Scientist: How does a nanobody hold a surface of strands and loops where greasy side chains lie among acidic ones? Covering the first sheds water, but burying the second without polar partners is costly. The target is the predicted pPIWI-associating nuclease group 2 domain-containing protein of Rhodopseudomonas palustris. Numbering is sequential along each chain, not by an antibody scheme.

Target: MTVTGAHQVPKLKPVEDRKLLRAIIDAVSEYDLASSPEWDQLDQLSTHTEFESIDANPDGIFEGPDNSFEAVGDVYVTLNYGDRRDSTAVSDAFPVQVAGTFDRQTGKVVVESVTIDTSSFYN

Starting nanobody: QVQLQESGGGLVQAGGSLRLSCAASGSISSFYLMTWYRQAPGKQREWVATMLGLGSTAYASSVEGRFTLSRDNAKNTVYLQMNSLKPEDTAVYYCNLYQGATYYWGQGTQVTVSS

The predicted pose of the binder on its target:
Amino acid sequence: MTVTGAHQVPKLKPVEDRKLLRAIIDAVSEYDLASSPEWDQLDQLSTHTEFESIDANPDGIFEGPDNSFEAVGDVYVTLNYGDRRDSTAVSDAFPVQVAGTFDRQTGKVVVESVTIDTSSFYN
Amino acid sequence: QVQLQESGGGLVQAGGSLRLSCAASGSISSFYLMTWYRQAPGKQREWVATMLGLGSTAYASSVEGRFTLSRDNAKNTVYLQMNSLKPEDTAVYYCNLYQGATYYWGQGTQVTVSS
Repeated sequence: MTVTGAHQVPKLKPVEDRKLLRAIIDAVSEYDLASSPEWDQLDQLSTHTEFESIDANPDGIFEGPDNSFEAVGDVYVTLNYGDRRDSTAVSDAFPVQVAGTFDRQTGKVVVESVTIDTSSFYN
Repeated sequence: QVQLQESGGGLVQAGGSLRLSCAASGSISSFYLMTWYRQAPGKQREWVATMLGLGSTAYASSVEGRFTLSRDNAKNTVYLQMNSLKPEDTAVYYCNLYQGATYYWGQGTQVTVSS
């Protein structure tokens, strides 16, 4: 059974290197979510969804094997409802989980996936 | 909003086990940080373990191999299984939830490990 023999949950640890921590935070904040496939999940929540920012929580940044990292944070948006003449705008935030990799020699961080939890909108 | 209630603390002999629960009222995101901290009298609060919403876990070196996080999403509850308990594990254990740019704290549960 592959779950018991070959499959293991990755062991993570907090990122304690301050330069790496800053680099991950910056890479997440610079990720162009509005141009990504994940944007459709947010864009569908209103007549016109506006991207404001995406931020990693410094307390939620962990590194794993093979120079991988995982981070928890939030995406901030403005949700617009109605016609242009009679619209209502609401600021909102949704949890995100970010995964990626980094290069120890160059300090380069690559965000490889962003997953957004919009369940609060529907409940 | 979200309220957290810890339970499962108590008095146990060294080598024993306890399971702590952190039950959340309200909707739990899929992408949260659920963290256990502990604080012994006269000491600073110490990070113990964190579960990320997609299931990854991290443990302080002092508890790794002895403590295990798990969860029951139907009950909005995260568990900390504490095995091979030592007197130095004696503390008030707090659960903390981060989601939606907000931190939530429980009131804490006392764990006392006698030698």

Colleague: Every structure and binding verdict here is computed, not measured. Each variant is built on the best design so far and compared with it.

Scientist: If Ala101 to Arg goes into the binder's CDR3, is the complex more or less stable?

Colleague: More stable, by prediction, so Arg101 is carried forward. Alanine's backbone hydrogen bond to target Asp74 gives way to arginine lying against target Tyr76, and binder Ser30 gains a hydrogen bond to target Asp117. The longer reach probably helps.

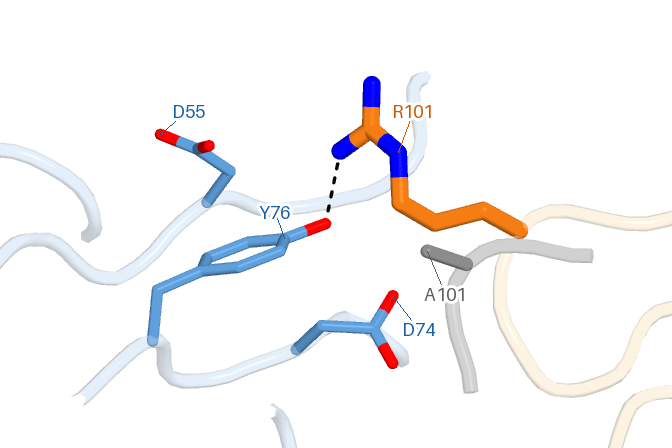
Ala101 to Arg near target Asp55, Asp74 and Tyr76, with the old side chain gray, the new orange and target residues blue. Each close-up shows one of several predicted models, with close polar atoms joined by dashes; the text follows the consensus of the predictions, so the two can differ.

Scientist: Should we expect improvement from Tyr98 to Thr, also in CDR3?

Colleague: No, expect a steep decline. Tyrosine rests against target Asn57 and hydrogen-bonds to Asp74; threonine only grazes Asn57, apparently too short for the job. Binder Leu52 and Leu54 lose contacts too, despite a new salt bridge from Arg101 to target Asp55.

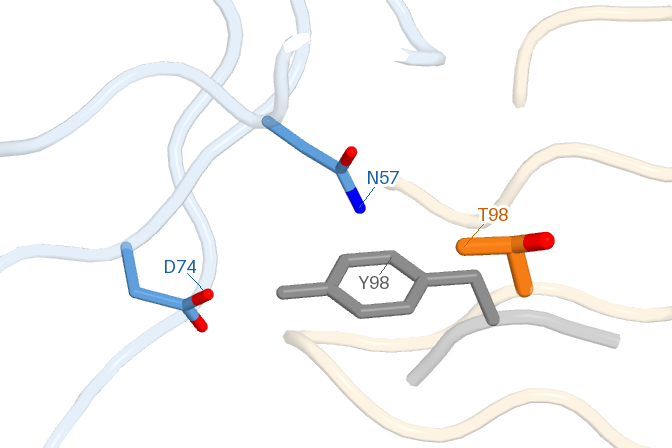
Tyr98 to Thr, with target Asn57 and Asp74.

Scientist: Would Tyr98 to His lose grip on the target?

Colleague: Yes, the predicted grip loosens greatly. No reliable binding arrangement emerges, so I can only infer that the smaller ring cannot replace tyrosine's link to target Asp74.

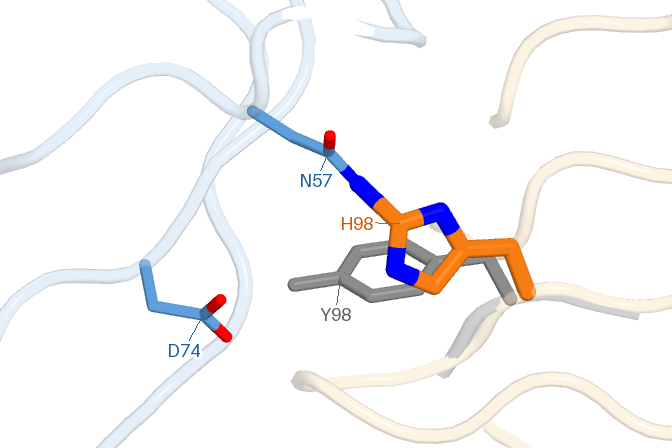
Tyr98 to His, with target Asn57 and Asp74.

Scientist: True or false: Phe31 to Trp, in CDR1, weakens binding.

Colleague: False, predicted binding strengthens, and Trp31 stays. Phenylalanine covers target Pro95, Gln97 and Thr115 through Asp117, yet tryptophan finds no lasting contact. The binder shifts, bringing its Tyr32 onto target Val72, Pro95 and Val96, while its Ser29 and Ser30 release Asp117. The gain may come from that repositioning.

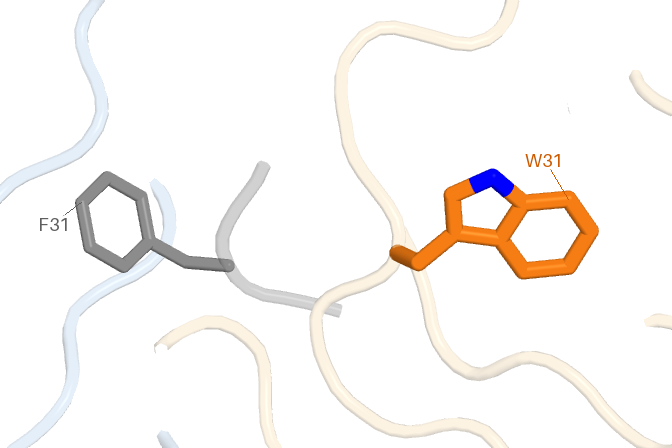
Phe31 to Trp, with the old binder laid onto the new pose and no target residue near enough to draw.

Scientist: Does Arg101 to Gly cost us any binding?

Colleague: Yes, a large loss is predicted. Glycine gives up target Tyr76, and binder Tyr32 loses its patch, although Trp31 reaches target Thr115 and Asp117. Like the alanine comparison, this suggests that a long side chain is useful here.

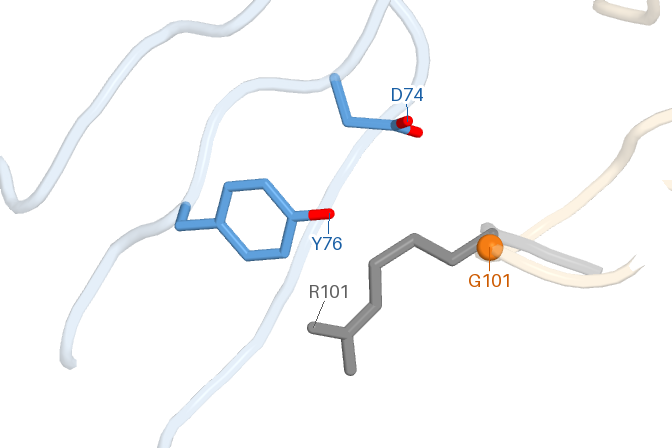
Arg101 to Gly, with target Asp74 and Tyr76.

Scientist: Does Tyr103 to Phe, in CDR3, favour or disfavour binding?

Colleague: It strongly disfavours predicted binding, leaving the binder's placement uncertain. Tyrosine hydrogen-bonds to target Asn57 and Asp59. Only its hydroxyl is removed, so that group probably matters.

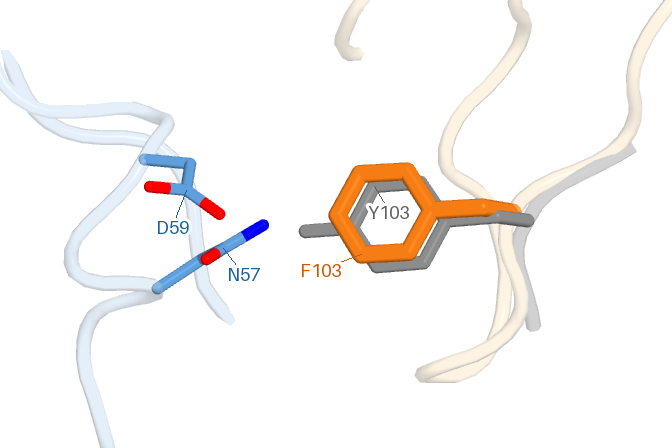
Tyr103 to Phe, with target Asn57 and Asp59.

Scientist: With Tyr98 to Lys, is the complex more or less stable?

Colleague: Much less stable, as modelled. Lysine touches and hydrogen-bonds to target Asn57, and binder Arg101 pairs with target Asp55, but the bond to Asp74 disappears. Positive charge seems a poor substitute for a hydroxyl held on a rigid ring.

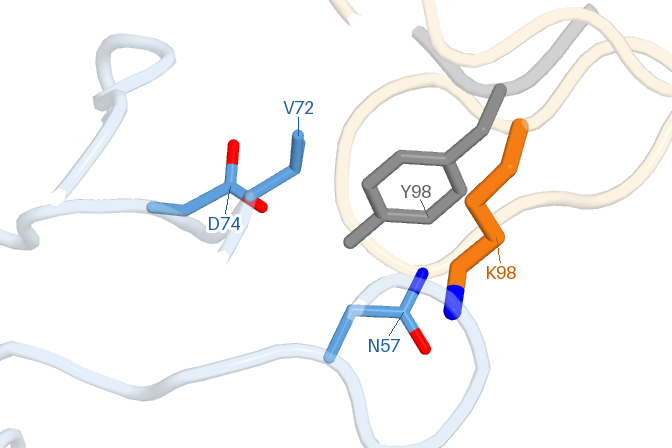
Tyr98 to Lys, with target Asn57, Val72 and Asp74.

Scientist: Should Leu52 to Phe, in CDR2, improve the binder?

Colleague: No, expect a sharp decline. Leucine nestles among target Phe62, Glu70, Val72 and Gln97, whereas phenylalanine yields no dependable arrangement. The ring may be too bulky for that space.

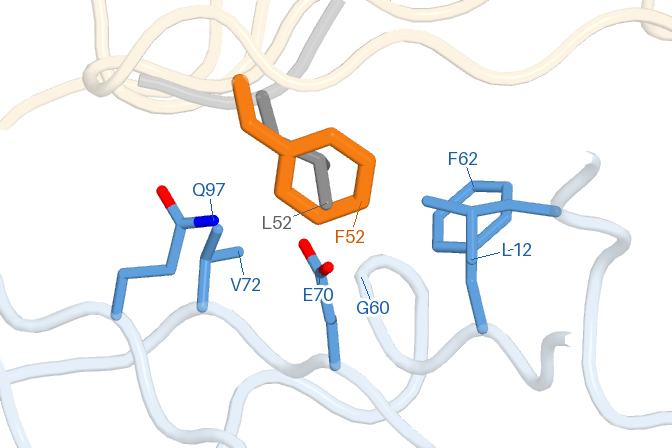
Leu52 to Phe, with target Phe62, Glu70, Val72 and Gln97.

Scientist: Would Leu54 to Gln, in the same loop, loosen the grip?

Colleague: Yes, the modelled grip loosens greatly. Both residues touch target Gln97 and Thr115 and make a backbone hydrogen bond to Gln97, so the contacts don't explain it. Perhaps the amide is costlier to take out of water.

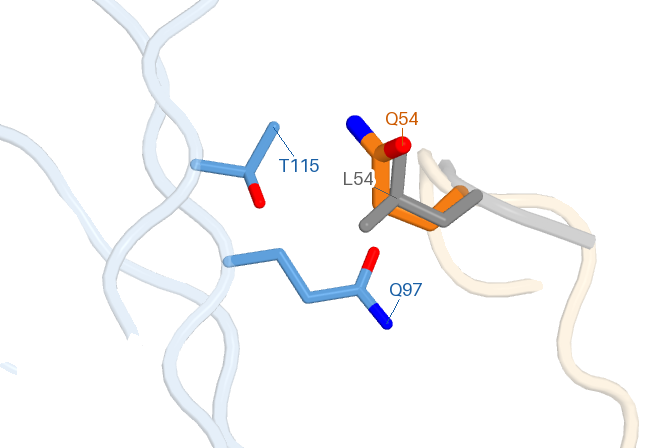
Leu54 to Gln, with target Gln97 and Thr115.

Scientist: True or false: Gly53 to Pro, between those leucines, weakens binding.

Colleague: False, it is predicted to bind more strongly, and Pro53 is kept. Glycine's backbone hydrogen bond to target Gln97 is traded for proline's contact with Val72. Binder Trp31 now settles onto target Pro95, Val96 and Thr115 as Tyr32 withdraws. Proline plausibly stiffens the loop while adding nonpolar surface.

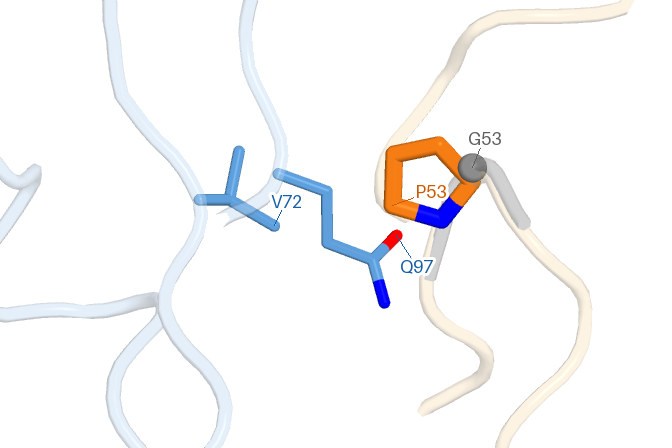
Gly53 to Pro, with target Val72 and Gln97.

Scientist: Does Leu52 to Trp cost us anything?

Colleague: Yes, much of the predicted binding. Leucine now fits against target Leu12, Phe62, Val72 and Gln97; with tryptophan, no trustworthy complex forms. As with phenylalanine, crowding is a likely cause.

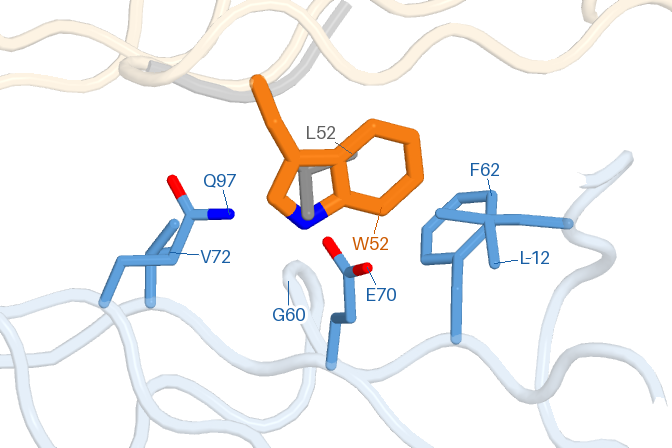
Leu52 to Trp, with target Leu12, Phe62, Val72 and Gln97.

Scientist: Comment on whether Tyr103 to Asp favours binding.

Colleague: It disfavours predicted binding. The hydrogen bonds to target Asn57 and Asp59 vanish, with nothing steady replacing them. Aspartate is short and, like phenylalanine, lacks the donor hydroxyl that this acidic spot seems to want.

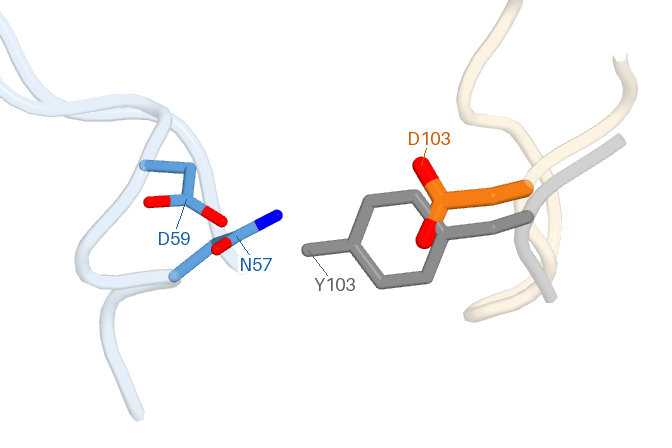
Tyr103 to Asp, with target Asn57 and Asp59.

Scientist: Would Trp31 to Lys make the complex more or less stable?

Colleague: Far less stable in the prediction, with no convincing placement. Tryptophan by now spans target Pro95, Val96, Gln97, Thr115 and Asp117. A thin, charged chain presumably cannot cover that surface as a ring does.

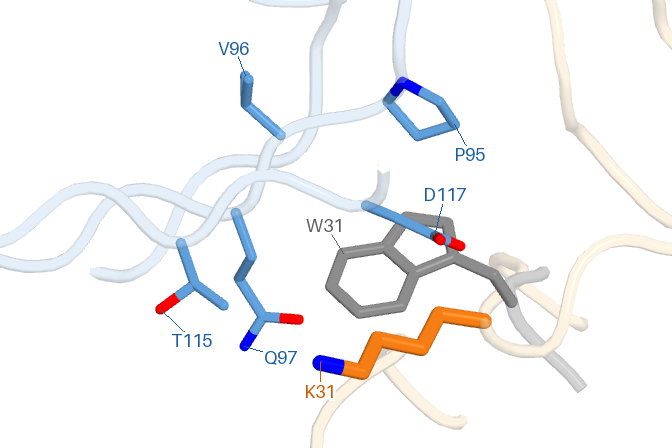
Trp31 to Lys, with target Pro95, Val96, Gln97, Thr115 and Asp117.

Scientist: Should we expect improvement from Tyr98 to His, now with Trp31 and Pro53 present?

Colleague: No, expect a decline. Here histidine touches and hydrogen-bonds to target Asn57 but misses Asp74, which binder Arg101 also leaves. Again, Asn57 alone appears insufficient.

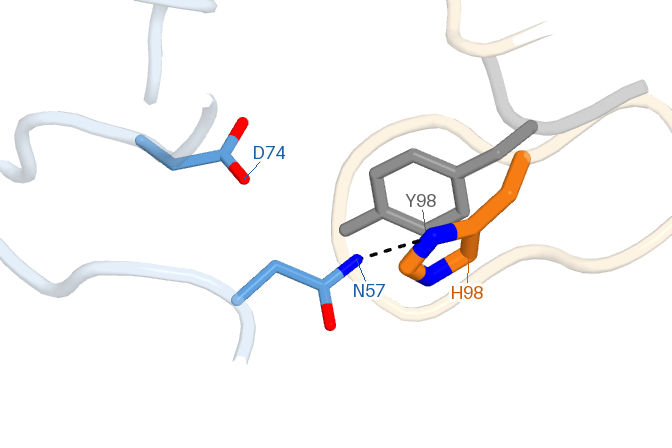
Tyr98 to His, with target Asn57 and Asp74.

Scientist: Would the Ala58 to Phe variant, in CDR2, lose grip?

Colleague: Yes, its computed grip is far looser. Alanine tucks against target Leu12 and Phe62; phenylalanine meets Phe62, Glu63 and Glu70 as the binder shifts. Binder Leu52 loses target Leu12 and Val72, and Tyr98 loses its bond to Asp74. The ring seems to lever the interface out of position.

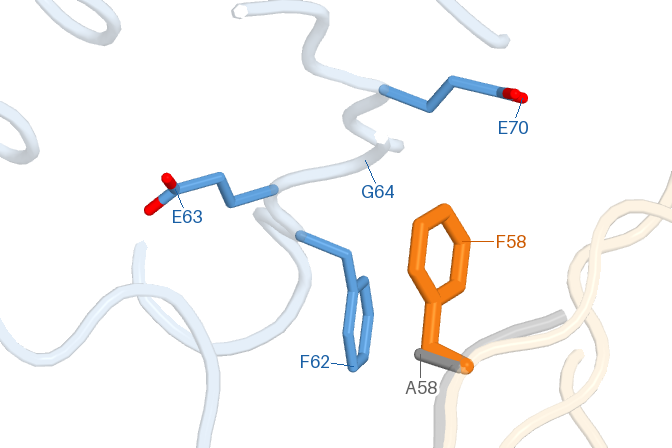
Ala58 to Phe near target Phe62, Glu63, Gly64 and Glu70, with the old binder laid onto the new pose.

Scientist: True or false: Trp31 to Arg weakens binding.

Colleague: True, predicted binding is much weaker, and the binder's position becomes doubtful. Arginine could in principle pair with target Asp117, but as with lysine, losing the ring over Pro95 and Val96 probably counts for more.

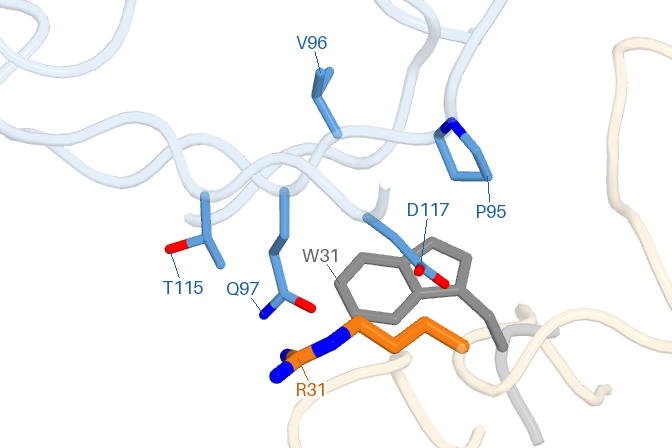
Trp31 to Arg, with target Pro95, Val96, Gln97, Thr115 and Asp117.

Scientist: Is there a cost to Leu33 to Asn, in CDR1?

Colleague: Yes, a heavy predicted loss. Leucine only brushes target Asp59, Gly60, Phe62 and Val72, and asparagine just Val72. Yet binder Leu52 loses target Leu12 and Val72, and Arg101 loses Tyr76, so leucine may help brace the binding loops.

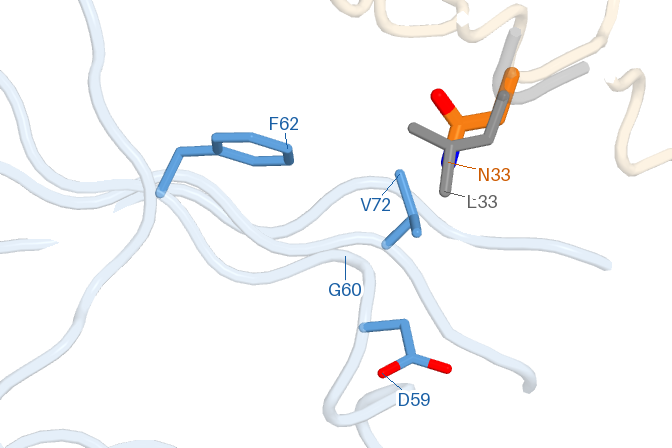
Leu33 to Asn, with target Asp59, Gly60, Phe62 and Val72.

Scientist: Does Ala58 to Gln favour or disfavour binding?

Colleague: It strongly disfavours modelled binding, and no credible arrangement appears. Taken with phenylalanine, this suggests that the space beside target Leu12 and Phe62 suits only a small residue.

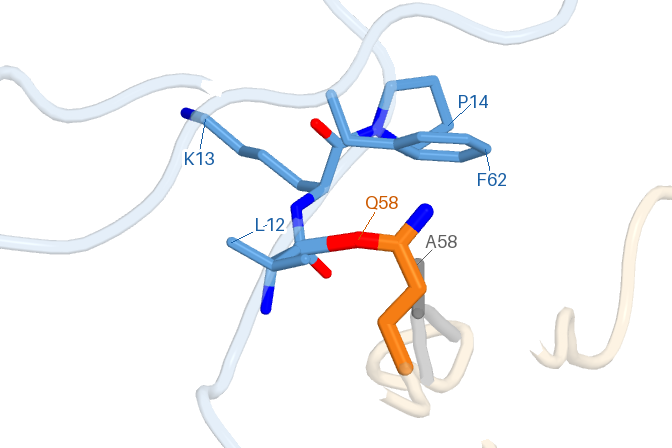
Ala58 to Gln, with target Leu12, Lys13, Pro14 and Phe62.

Scientist: Which design comes out best overall?

Colleague: The one carrying the mutations Phe31 to Trp, Gly53 to Pro and Ala101 to Arg. It is predicted to bind far better than the start, with a confidently modelled interface.

Final nanobody: QVQLQESGGGLVQAGGSLRLSCAASGSISSWYLMTWYRQAPGKQREWVATMLPLGSTAYASSVEGRFTLSRDNAKNTVYLQMNSLKPEDTAVYYCNLYQGRTYYWGQGTQVTVSS

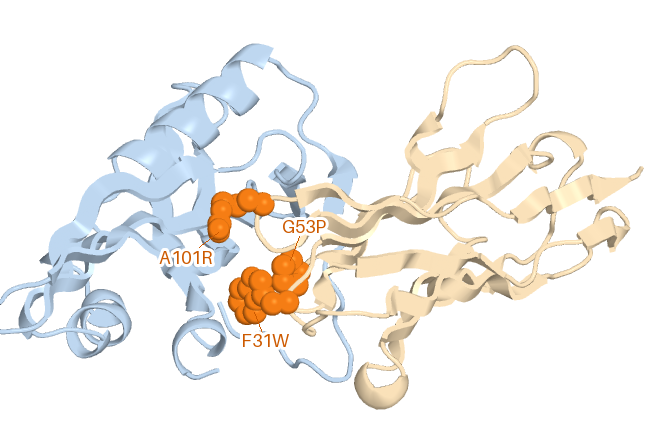
The final complex, with the target pale blue, the binder pale orange and side chains that differ from the start as orange spheres.

Scientist: So what does this target want from a binder?

Colleague: The predictions favour closely fitted nonpolar residues over target Leu12, Phe62 and Val72: binder Leu52, Pro53 and a small Ala58, with Leu33 alongside. They favour an aromatic ring at binder position 31, preferably tryptophan, over target Pro95 and Val96, and Leu54 against Gln97 and Thr115.

On the polar side, they favour binder Tyr98 bonding to target Asp74, Tyr103 bonding to Asn57 and Asp59, and a long Arg101 against Tyr76. Binder Trp47, Thr50, Ser56 and Glu64 also make contact, but their importance is untested.

They argue against extra bulk at binder positions 52 and 58, amides in place of Leu33 or Leu54, a short residue at 101, and replacing Tyr98 or Tyr103. Despite the nearby acids, they also disfavour trading the ring at 31 or 98 for a positive charge.